Side-chain swaps in a nanobody against a DUF6883 protein

The target was a DUF6883 domain-containing protein from the Terrabacteria group: MNAPARLEFPIAKAQYLFSSAAEAGVGGDKQKFWREVMGFESPEAIRDAIIAQISLELLQPVGQNDYGERYQAIILVTGRSGVSWQIRTGWIVLFGEDIARFVTAFPQRFGRQQ

The starting binder was a nanobody of 119 residues: EVQLVESGGGLVQPGGSLTLSCAASGSVSLIIANAWYRQAPGKKRELVAGITKAGIALYMDSVKGRFTISRDNAKNSVYLQMNSLRAEDTAVYYCAANVLRSSIITHYWGQGTLVTVSS

Predicted complex (target, then binder):
Amino acid sequence: MNAPARLEFPIAKAQYLFSSAAEAGVGGDKQKFWREVMGFESPEAIRDAIIAQISLELLQPVGQNDYGERYQAIILVTGRSGVSWQIRTGWIVLFGEDIARFVTAFPQRFGRQQ
Amino acid sequence: EVQLVESGGGLVQPGGSLTLSCAASGSVSLIIANAWYRQAPGKKRELVAGITKAGIALYMDSVKGRFTISRDNAKNSVYLQMNSLRAEDTAVYYCAANVLRSSIITHYWGQGTLVTVSS
Repeated sequence: MNAPARLEFPIAKAQYLFSSAAEAGVGGDKQKFWREVMGFESPEAIRDAIIAQISLELLQPVGQNDYGERYQAIILVTGRSGVSWQIRTGWIVLFGEDIARFVTAFPQRFGRQQ
Repeated sequence: EVQLVESGGGLVQPGGSLTLSCAASGSVSLIIANAWYRQAPGKKRELVAGITKAGIALYMDSVKGRFTISRDNAKNSVYLQMNSLRAEDTAVYYCAANVLRSSIITHYWGQGTLVTVSS
């Protein structure tokens, strides 16, 4: 496969991250990880931060599903609050395509610093 | 259609400092992140530092505390201040930009500038 020079990260995926509640390993209550723990103020800021740390070389295959080849990359993301987390990102290359499409991202519990 | 031009490389003694510059032209308003990569002979290109258009920076561990990435939006330029240079920092340094159009990210590279750290 030629190494595509492109990634796809639709804003709707960042909007989902921005509005979703995810466990960050702090306290007993759910928090909106991206907004409240990391301090991102928009979906665009989340997408920008992920893309700044991602490269095609970091994508590692993790198997196929019915639609394509799945990949992951674990990156270090620093939020506006100054807090850094290891973030697991999930990507898919649909069968017949050569573009890596963003699926999801969430914090790894042991990657939390400070 | 973004063009990146690096400058500032050269020969420097261990412990010395250099500032690398990267001037961007073309569709610069679409740049959402800039980075510096480096490639030593016989090695893979590796990410050194990155910065988002919001100013959030990240560094590889081996340069943290020694290198500073910064961005000047008025000049459409990105800088890498390199202090306390070591022989292992010798490499060709590449400026890179991630451009976002709609939902598609395209990665652009500069030509590279050589940094040699030697007595």

Residues are numbered sequentially along each chain, without an antibody numbering scheme. None of these binders was made or tested, so every structure and binding effect here is a prediction.

The site combined a helix with neighboring strands and loops. The binder's CDR1 loop rested on target helix residues Asp48, Ile51 and Ala52, while CDR2 reached from that helix to the target's Leu76, Thr78 and Arg80. CDR3 met the helix at Arg47 and Ile51 and ran along the target strand from Arg6 to Phe9, hydrogen bonding backbone to backbone. Each design made one swap in the template, meaning the best binder up to that point.

Design 1. With S103V in the binder's CDR3, predicted affinity decreased relative to the template. Ser103 had rested against the target's Glu8 and shared a backbone hydrogen bond with its Phe9. The variant could not be placed reliably on the target, so it is only a guess that a branched side chain fitted poorly here.

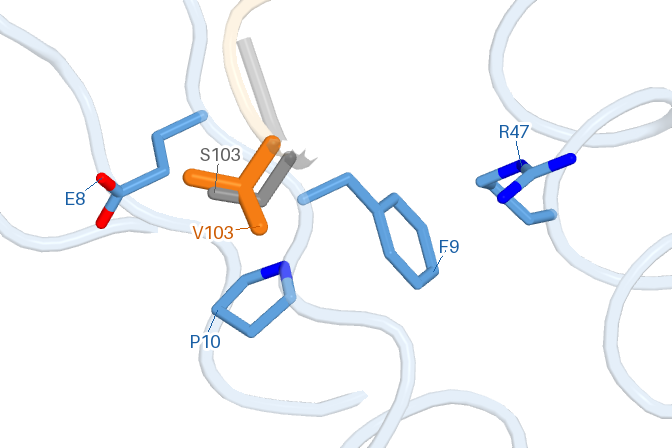
S103V beside the target's Glu8, Phe9, Pro10 and Arg47, with the old side chain in gray, the new one in orange and target residues in blue. The close-ups each come from a single predicted structure, whose polar contacts are dashed; the text counts only contacts that most of the models share.

Design 2. The CDR3 swap L100E sent predicted affinity down. The binder's Leu100 had leaned on the target's Arg47, where glutamate might seem a natural partner, but no dependable bound structure emerged. Arginine has a hydrocarbon stem as well as a charged tip, and nonpolar contact may have been what counted.

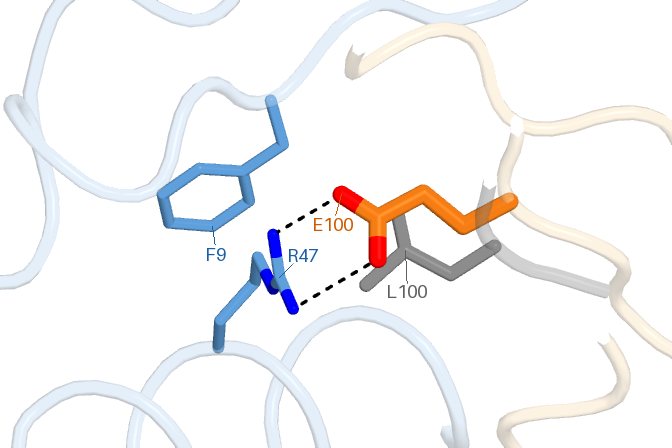
L100E, with the target's Phe9 and Arg47.

Design 3. As for K53R in CDR2, binding was predicted to improve greatly. Lysine had only grazed the target's Asp48, whereas arginine settled against it and formed a salt bridge. Its broad guanidinium group probably reached the carboxylate more easily, outweighing a lost contact between binder Ile105 and target Glu8. This design became the template.

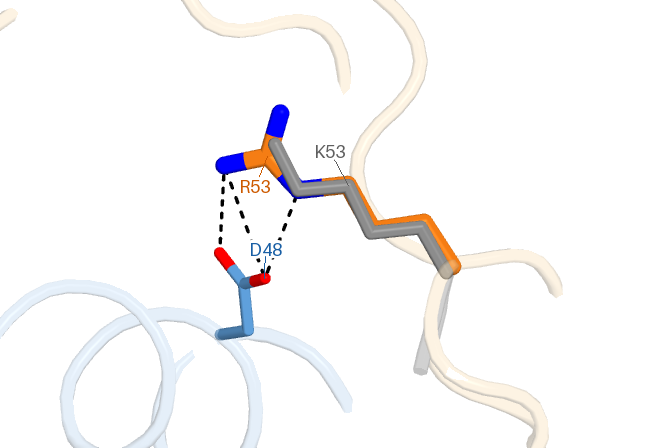
K53R, with the target's Asp48.

Design 4. The CDR1 variant I32G had lower predicted affinity than the template. Isoleucine had covered the target's Asp48 and Ile51, which glycine scarcely reached, and binder Ile105 also slipped off target Phe9. Removing the side chain likely left a gap over the helix and may have loosened the loop.

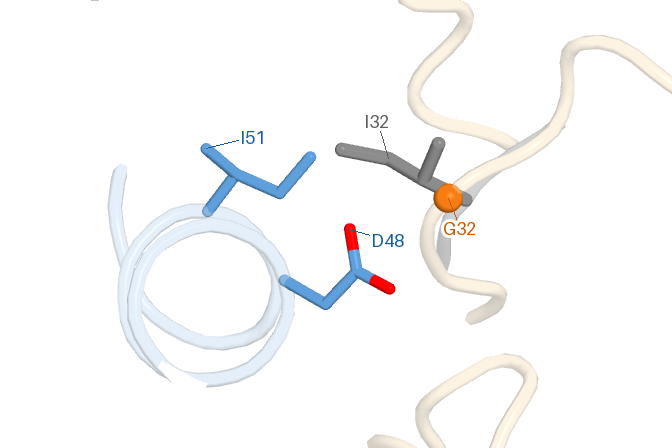
I32G, with the target's Asp48 and Ile51.

Design 5. With S102G in CDR3, predicted affinity went up. Serine and glycine both merely brushed the target's Arg47, so local contacts did not explain the gain. Farther away, the binder's framework residue Arg45 came into contact with target Glu57. Glycine's flexible backbone may have let the nanobody settle differently. The swap joined K53R in the template.

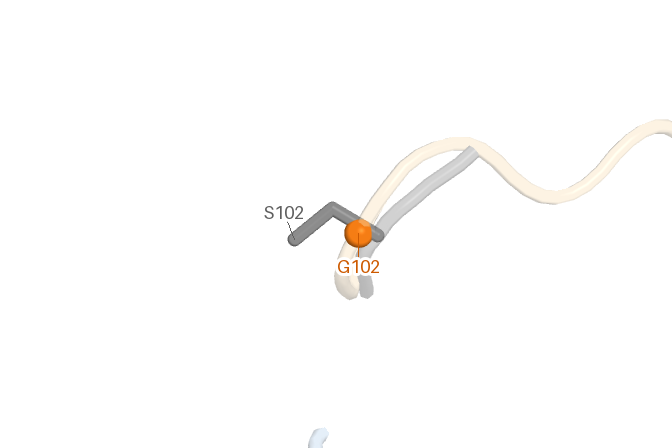
S102G, with no target residue near enough to be drawn.

Design 6. In the case of L100N, modelled binding suffered badly. Asparagine kept little of leucine's contact with the target's Arg47. Binder Ile105 also lost target Phe9, although binder Ser103 picked up target Glu8. Together with the glutamate result, this suggested that a polar group was a poor substitute for leucine's hydrophobic surface.

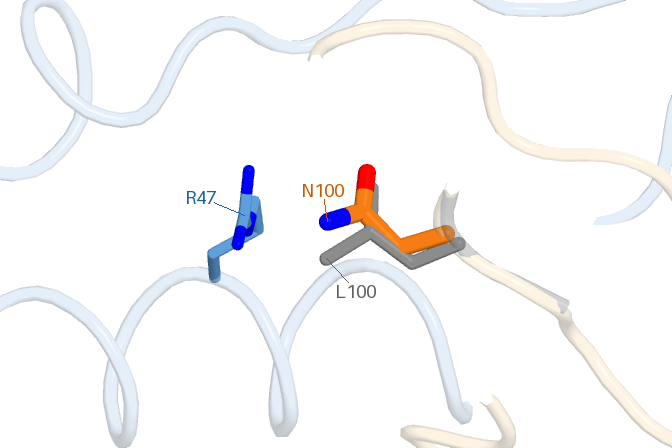
L100N, with the target's Arg47.

Design 7. Putting I105L into CDR3 sharply decreased predicted affinity relative to the template. Leucine kept the backbone hydrogen bond to the target's Leu7 and still touched Leu7 and Ile51, but no longer met Phe9. The binder's Tyr37, Arg45 and Leu47 lost their framework contacts too, while its Ser103 gained a hydrogen bond to target Glu8. As the two side chains are isomers, the position of the branch probably mattered.

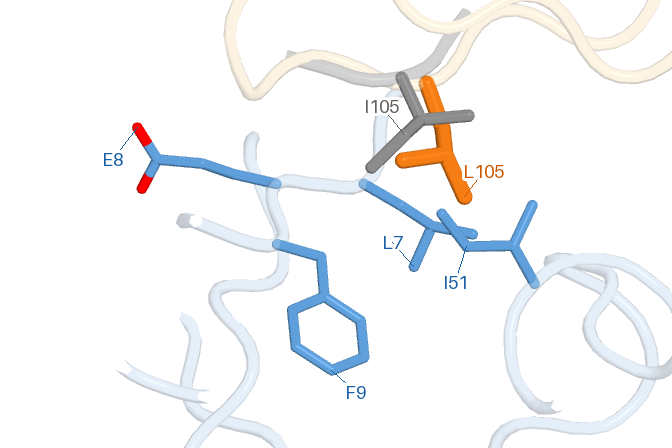
I105L, with the target's Leu7, Glu8, Phe9 and Ile51.

Design 8. The CDR2 swap R53H took predicted affinity far down. Histidine made no lasting contact with the target, so the salt bridge to Asp48 vanished. Binder Thr52 and Tyr37 also lost contacts, and new ones between CDR3 and target Glu8 did not compensate. Histidine is shorter than arginine and mostly neutral, which likely made it a poor partner for the aspartate.

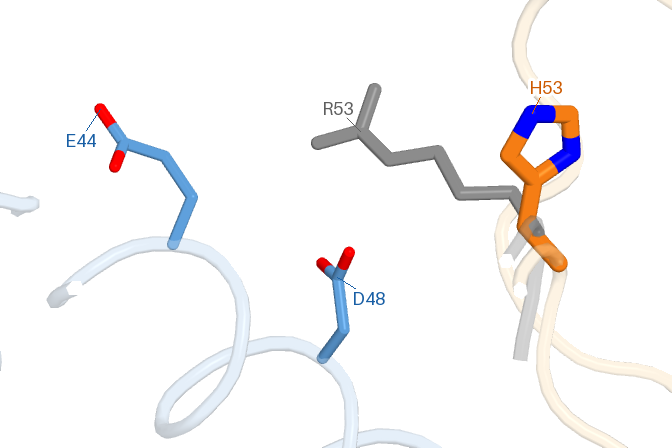
R53H, with the target's Glu44 and Asp48.

Design 9. With R53S, binding was expected to suffer greatly. Serine hardly reached the target's Asp48 and could form no salt bridge. CDR3 again gained contacts with target Glu8, but binder Arg45 and His107 parted from target Glu57 and Ser55, respectively. Since lysine had also trailed arginine, the position seemed to need reach and shape as well as charge.

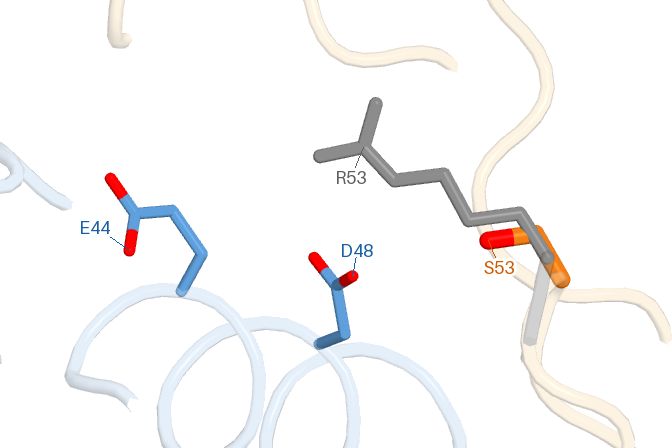
R53S, with the target's Glu44 and Asp48.

Design 10. The CDR2 variant L58S showed increased predicted affinity relative to the template. Leucine had lain against the target's Gln53, Val77 and Thr78, whereas serine hydrogen bonded to both the backbone and the side chain of Thr78. A small hydroxyl apparently suited these polar groups better. Binder Thr52 also gained target Ala49 and binder Ile56 gained target Arg80, though binder Asn98 lost its hydrogen bond to the backbone of target Ile51. The swap was carried forward.

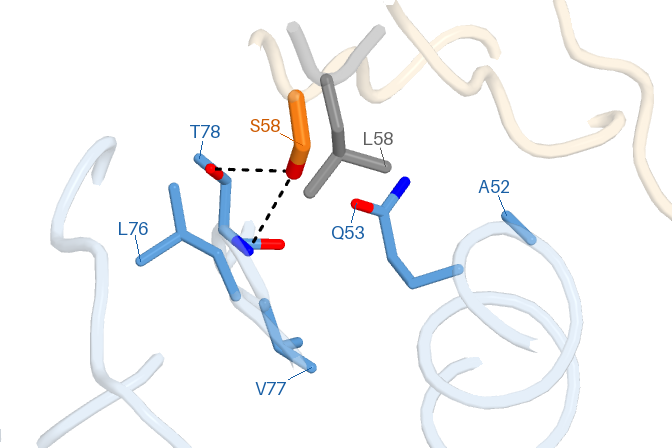
L58S, with the target's Ala52, Gln53, Leu76, Val77 and Thr78.

Design 11. After A33H in CDR1, predicted affinity dropped steeply. Histidine touched the target's Ala52 just as alanine had, but the binder's Tyr37, Arg45 and Thr52 lost contacts, and its Arg53 came near the like charge of target Arg47. Although binder Asn98 recovered its hydrogen bond, the ring probably shifted the nanobody on the helix.

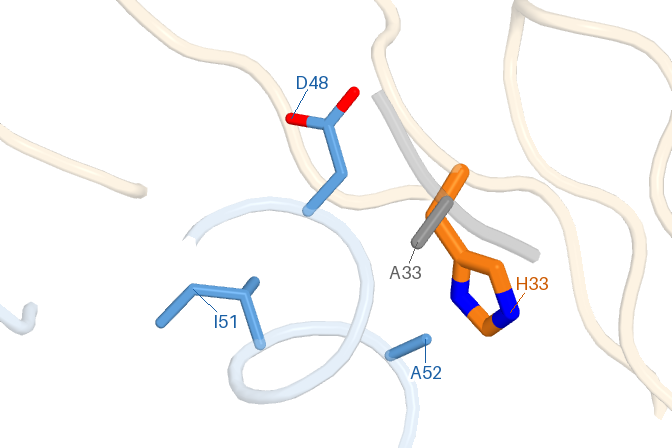
A33H, with the target's Asp48, Ile51 and Ala52.

Design 12. When it came to A33S, predicted binding suffered. Serine kept alanine's contact with the target's Ala52, binder Ile56 gained target Gly79, and binder Asn98 regained its hydrogen bond. These contacts did not explain the decline. One possibility is that the hydroxyl gave up water without finding a good partner.

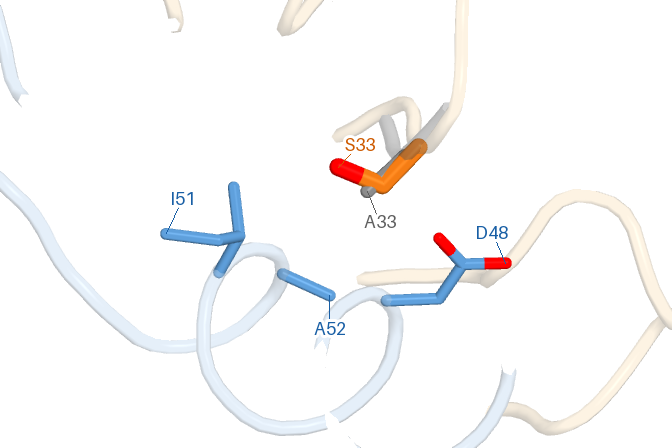
A33S, with the target's Asp48, Ile51 and Ala52.

Design 13. With L100F on the binder, computed affinity fell far below the template's. Leucine had rested on the target's Arg47, but the variant gave no trustworthy structure to compare. Hydrophobicity alone seemed insufficient here, perhaps because a rigid ring could not fit where leucine did.

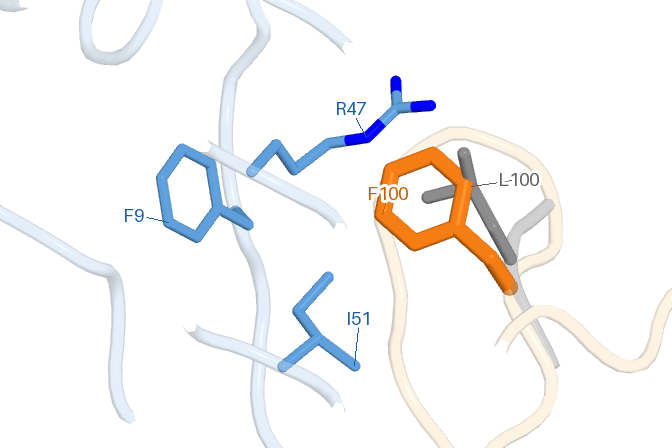
L100F, with the target's Phe9, Arg47 and Ile51.

Design 14. The CDR2 swap A57I left predicted affinity roughly flat. Neither side chain did more than skim the target's Thr78. Changes elsewhere may have cancelled out: among them, binder Ile32 and Ile56 gained contacts, while binder Ser58 lost its hydrogen bond to the target backbone and binder Arg53 approached target Arg47. The template kept alanine.

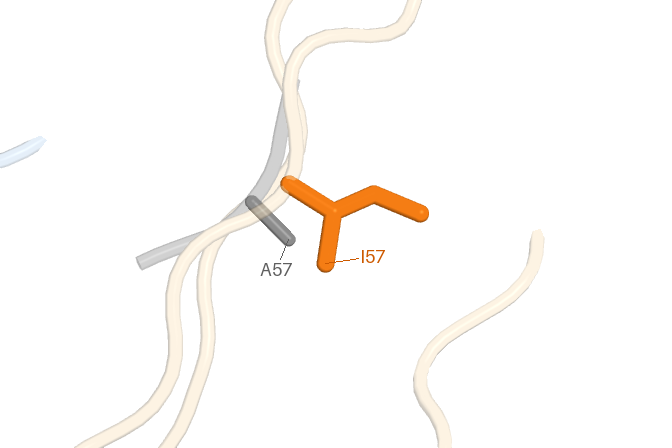
A57I, with no target residue near enough to be drawn.

Design 15. As for S103G in CDR3, binding was predicted to weaken. Glycine preserved the backbone hydrogen bond with the target's Phe9 but gave up serine's contact with its Pro10, and a restored hydrogen bond from binder Asn98 did not make up for it. With valine also trailing serine, this position appeared to favor a side chain that was present but small.

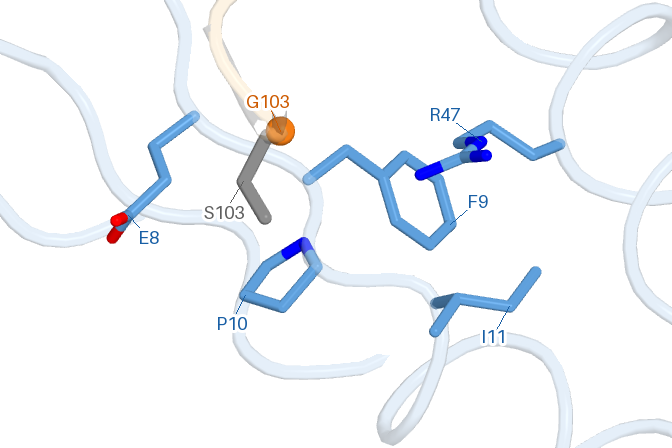
S103G, with the target's Glu8, Phe9, Pro10, Ile11 and Arg47.

Design 16. The CDR3 variant I104K decreased predicted affinity relative to the template. Isoleucine had lain across the target's Arg6 and Glu8, while lysine only brushed its Leu7 and Glu8 and formed no salt bridge. Losing that cover on the strand probably cost more than the binder's Ile32 and Ile56 gained through new contacts.

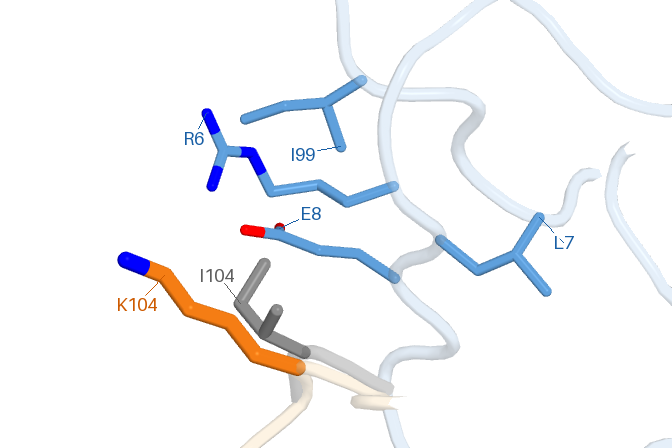
I104K, with the target's Arg6, Leu7, Glu8 and Ile99.

Design 17. With T52L in CDR2, predicted affinity went down sharply. Threonine had fitted against the target's Asp48 and Ala49, and leucine held only Ala49. The binder's Arg53 stopped nestling against Asp48, and its Tyr37 and Arg45 lost contacts, despite gains at its Ile32 and Ile105. The larger side chain may have pushed CDR2 away from the helix.

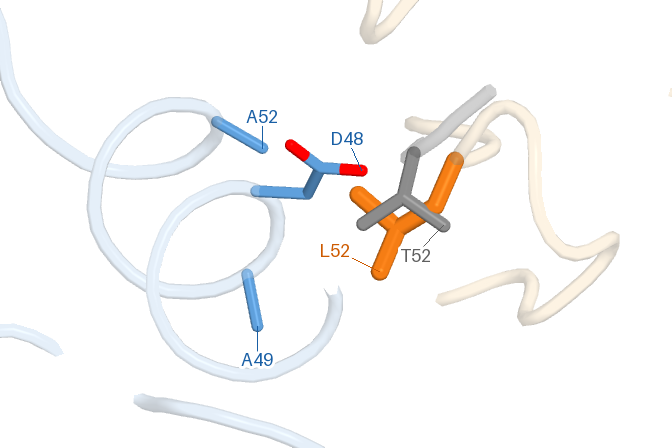
T52L, with the target's Asp48, Ala49 and Ala52.

Design 18. In the case of I104F, modelled binding was essentially unaffected. Phenylalanine kept isoleucine's contacts with the target's Arg6 and Glu8 and also reached its Ile99, with no clear benefit. Set beside the lysine result, this suggested that either bulky hydrophobic group could cover the strand. Isoleucine stayed in the template.

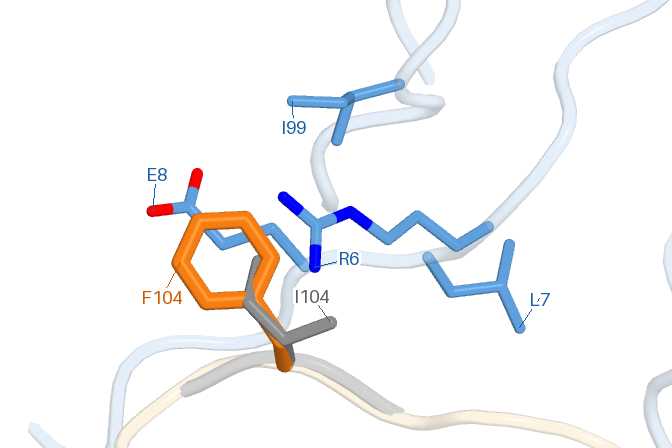
I104F, with the target's Arg6, Leu7, Glu8 and Ile99.

Design 19. Placing A35P at the end of CDR1 lowered predicted affinity relative to the template. Both residues made only glancing contact with the target's Ala52. Binder Ile32 gained target Asp48, but binder Ser58 lost its bond to the backbone of target Thr78, and binder Ile104 left target Arg6. Proline, which is rigid and lacks an amide hydrogen, may have disturbed the support beneath the loops.

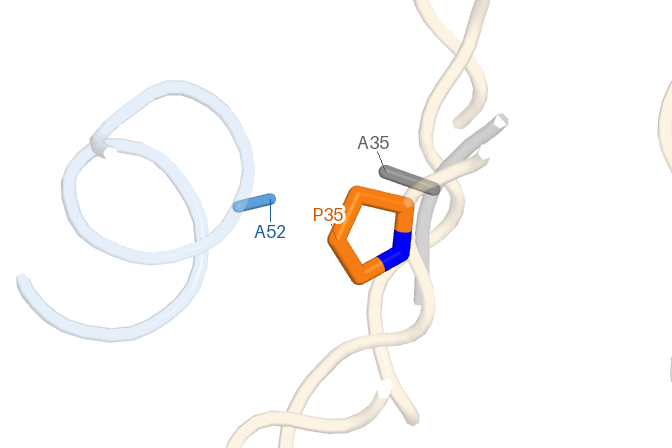
A35P, with the target's Ala52.

The best binder overall was design 10, which carried K53R, S102G and L58S and was predicted to bind far better than the start. Its sequence was: EVQLVESGGGLVQPGGSLTLSCAASGSVSLIIANAWYRQAPGKKRELVAGITRAGIASYMDSVKGRFTISRDNAKNSVYLQMNSLRAEDTAVYYCAANVLRGSIITHYWGQGTLVTVSS

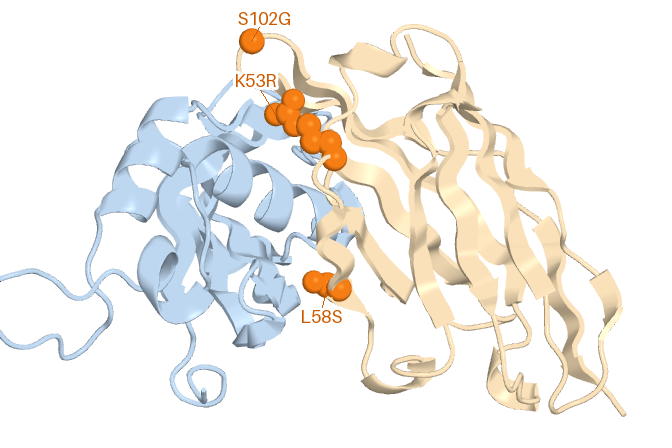
The whole final complex, with the target in pale blue, the binder in pale orange and the side chains that differ from the start as orange spheres.

What did this target want from a binder? The final interface was modelled with confidence, and along the target helix the predictions favored arginine at binder position 53, salt bridged to Asp48. That swap gave the largest single gain. Around it they favored closely fitted binder side chains: Ile32 on the target's Ile51, a small Ala33 on its Ala52, a compact Thr52 on its Asp48 and Ala49, and an aliphatic Leu100 on its Arg47. The binder's Tyr37, Arg45, Leu47 and His107 extended the interface over target Gln53, Ser55 and Glu57, though they were never varied.

Along the target's Arg6 to Phe9 strand, the predictions favored backbone pairing through the binder's Ser103 and Ile105, with isoleucine or phenylalanine between them and glycine just before, at 102. At the target's Thr78, they preferred a hydrogen-bonding serine to leucine at binder position 58.

The binder changes to avoid, by these predictions, were shorter side chains at 53, added bulk at 33 or 52, polar or aromatic replacements at 100, lysine at 104 and proline at 35. Glycine was disfavored where a side chain made real contact, as at 32 and 103. Even modest changes of shape, such as valine at 103 or leucine at 105, were predicted to weaken binding.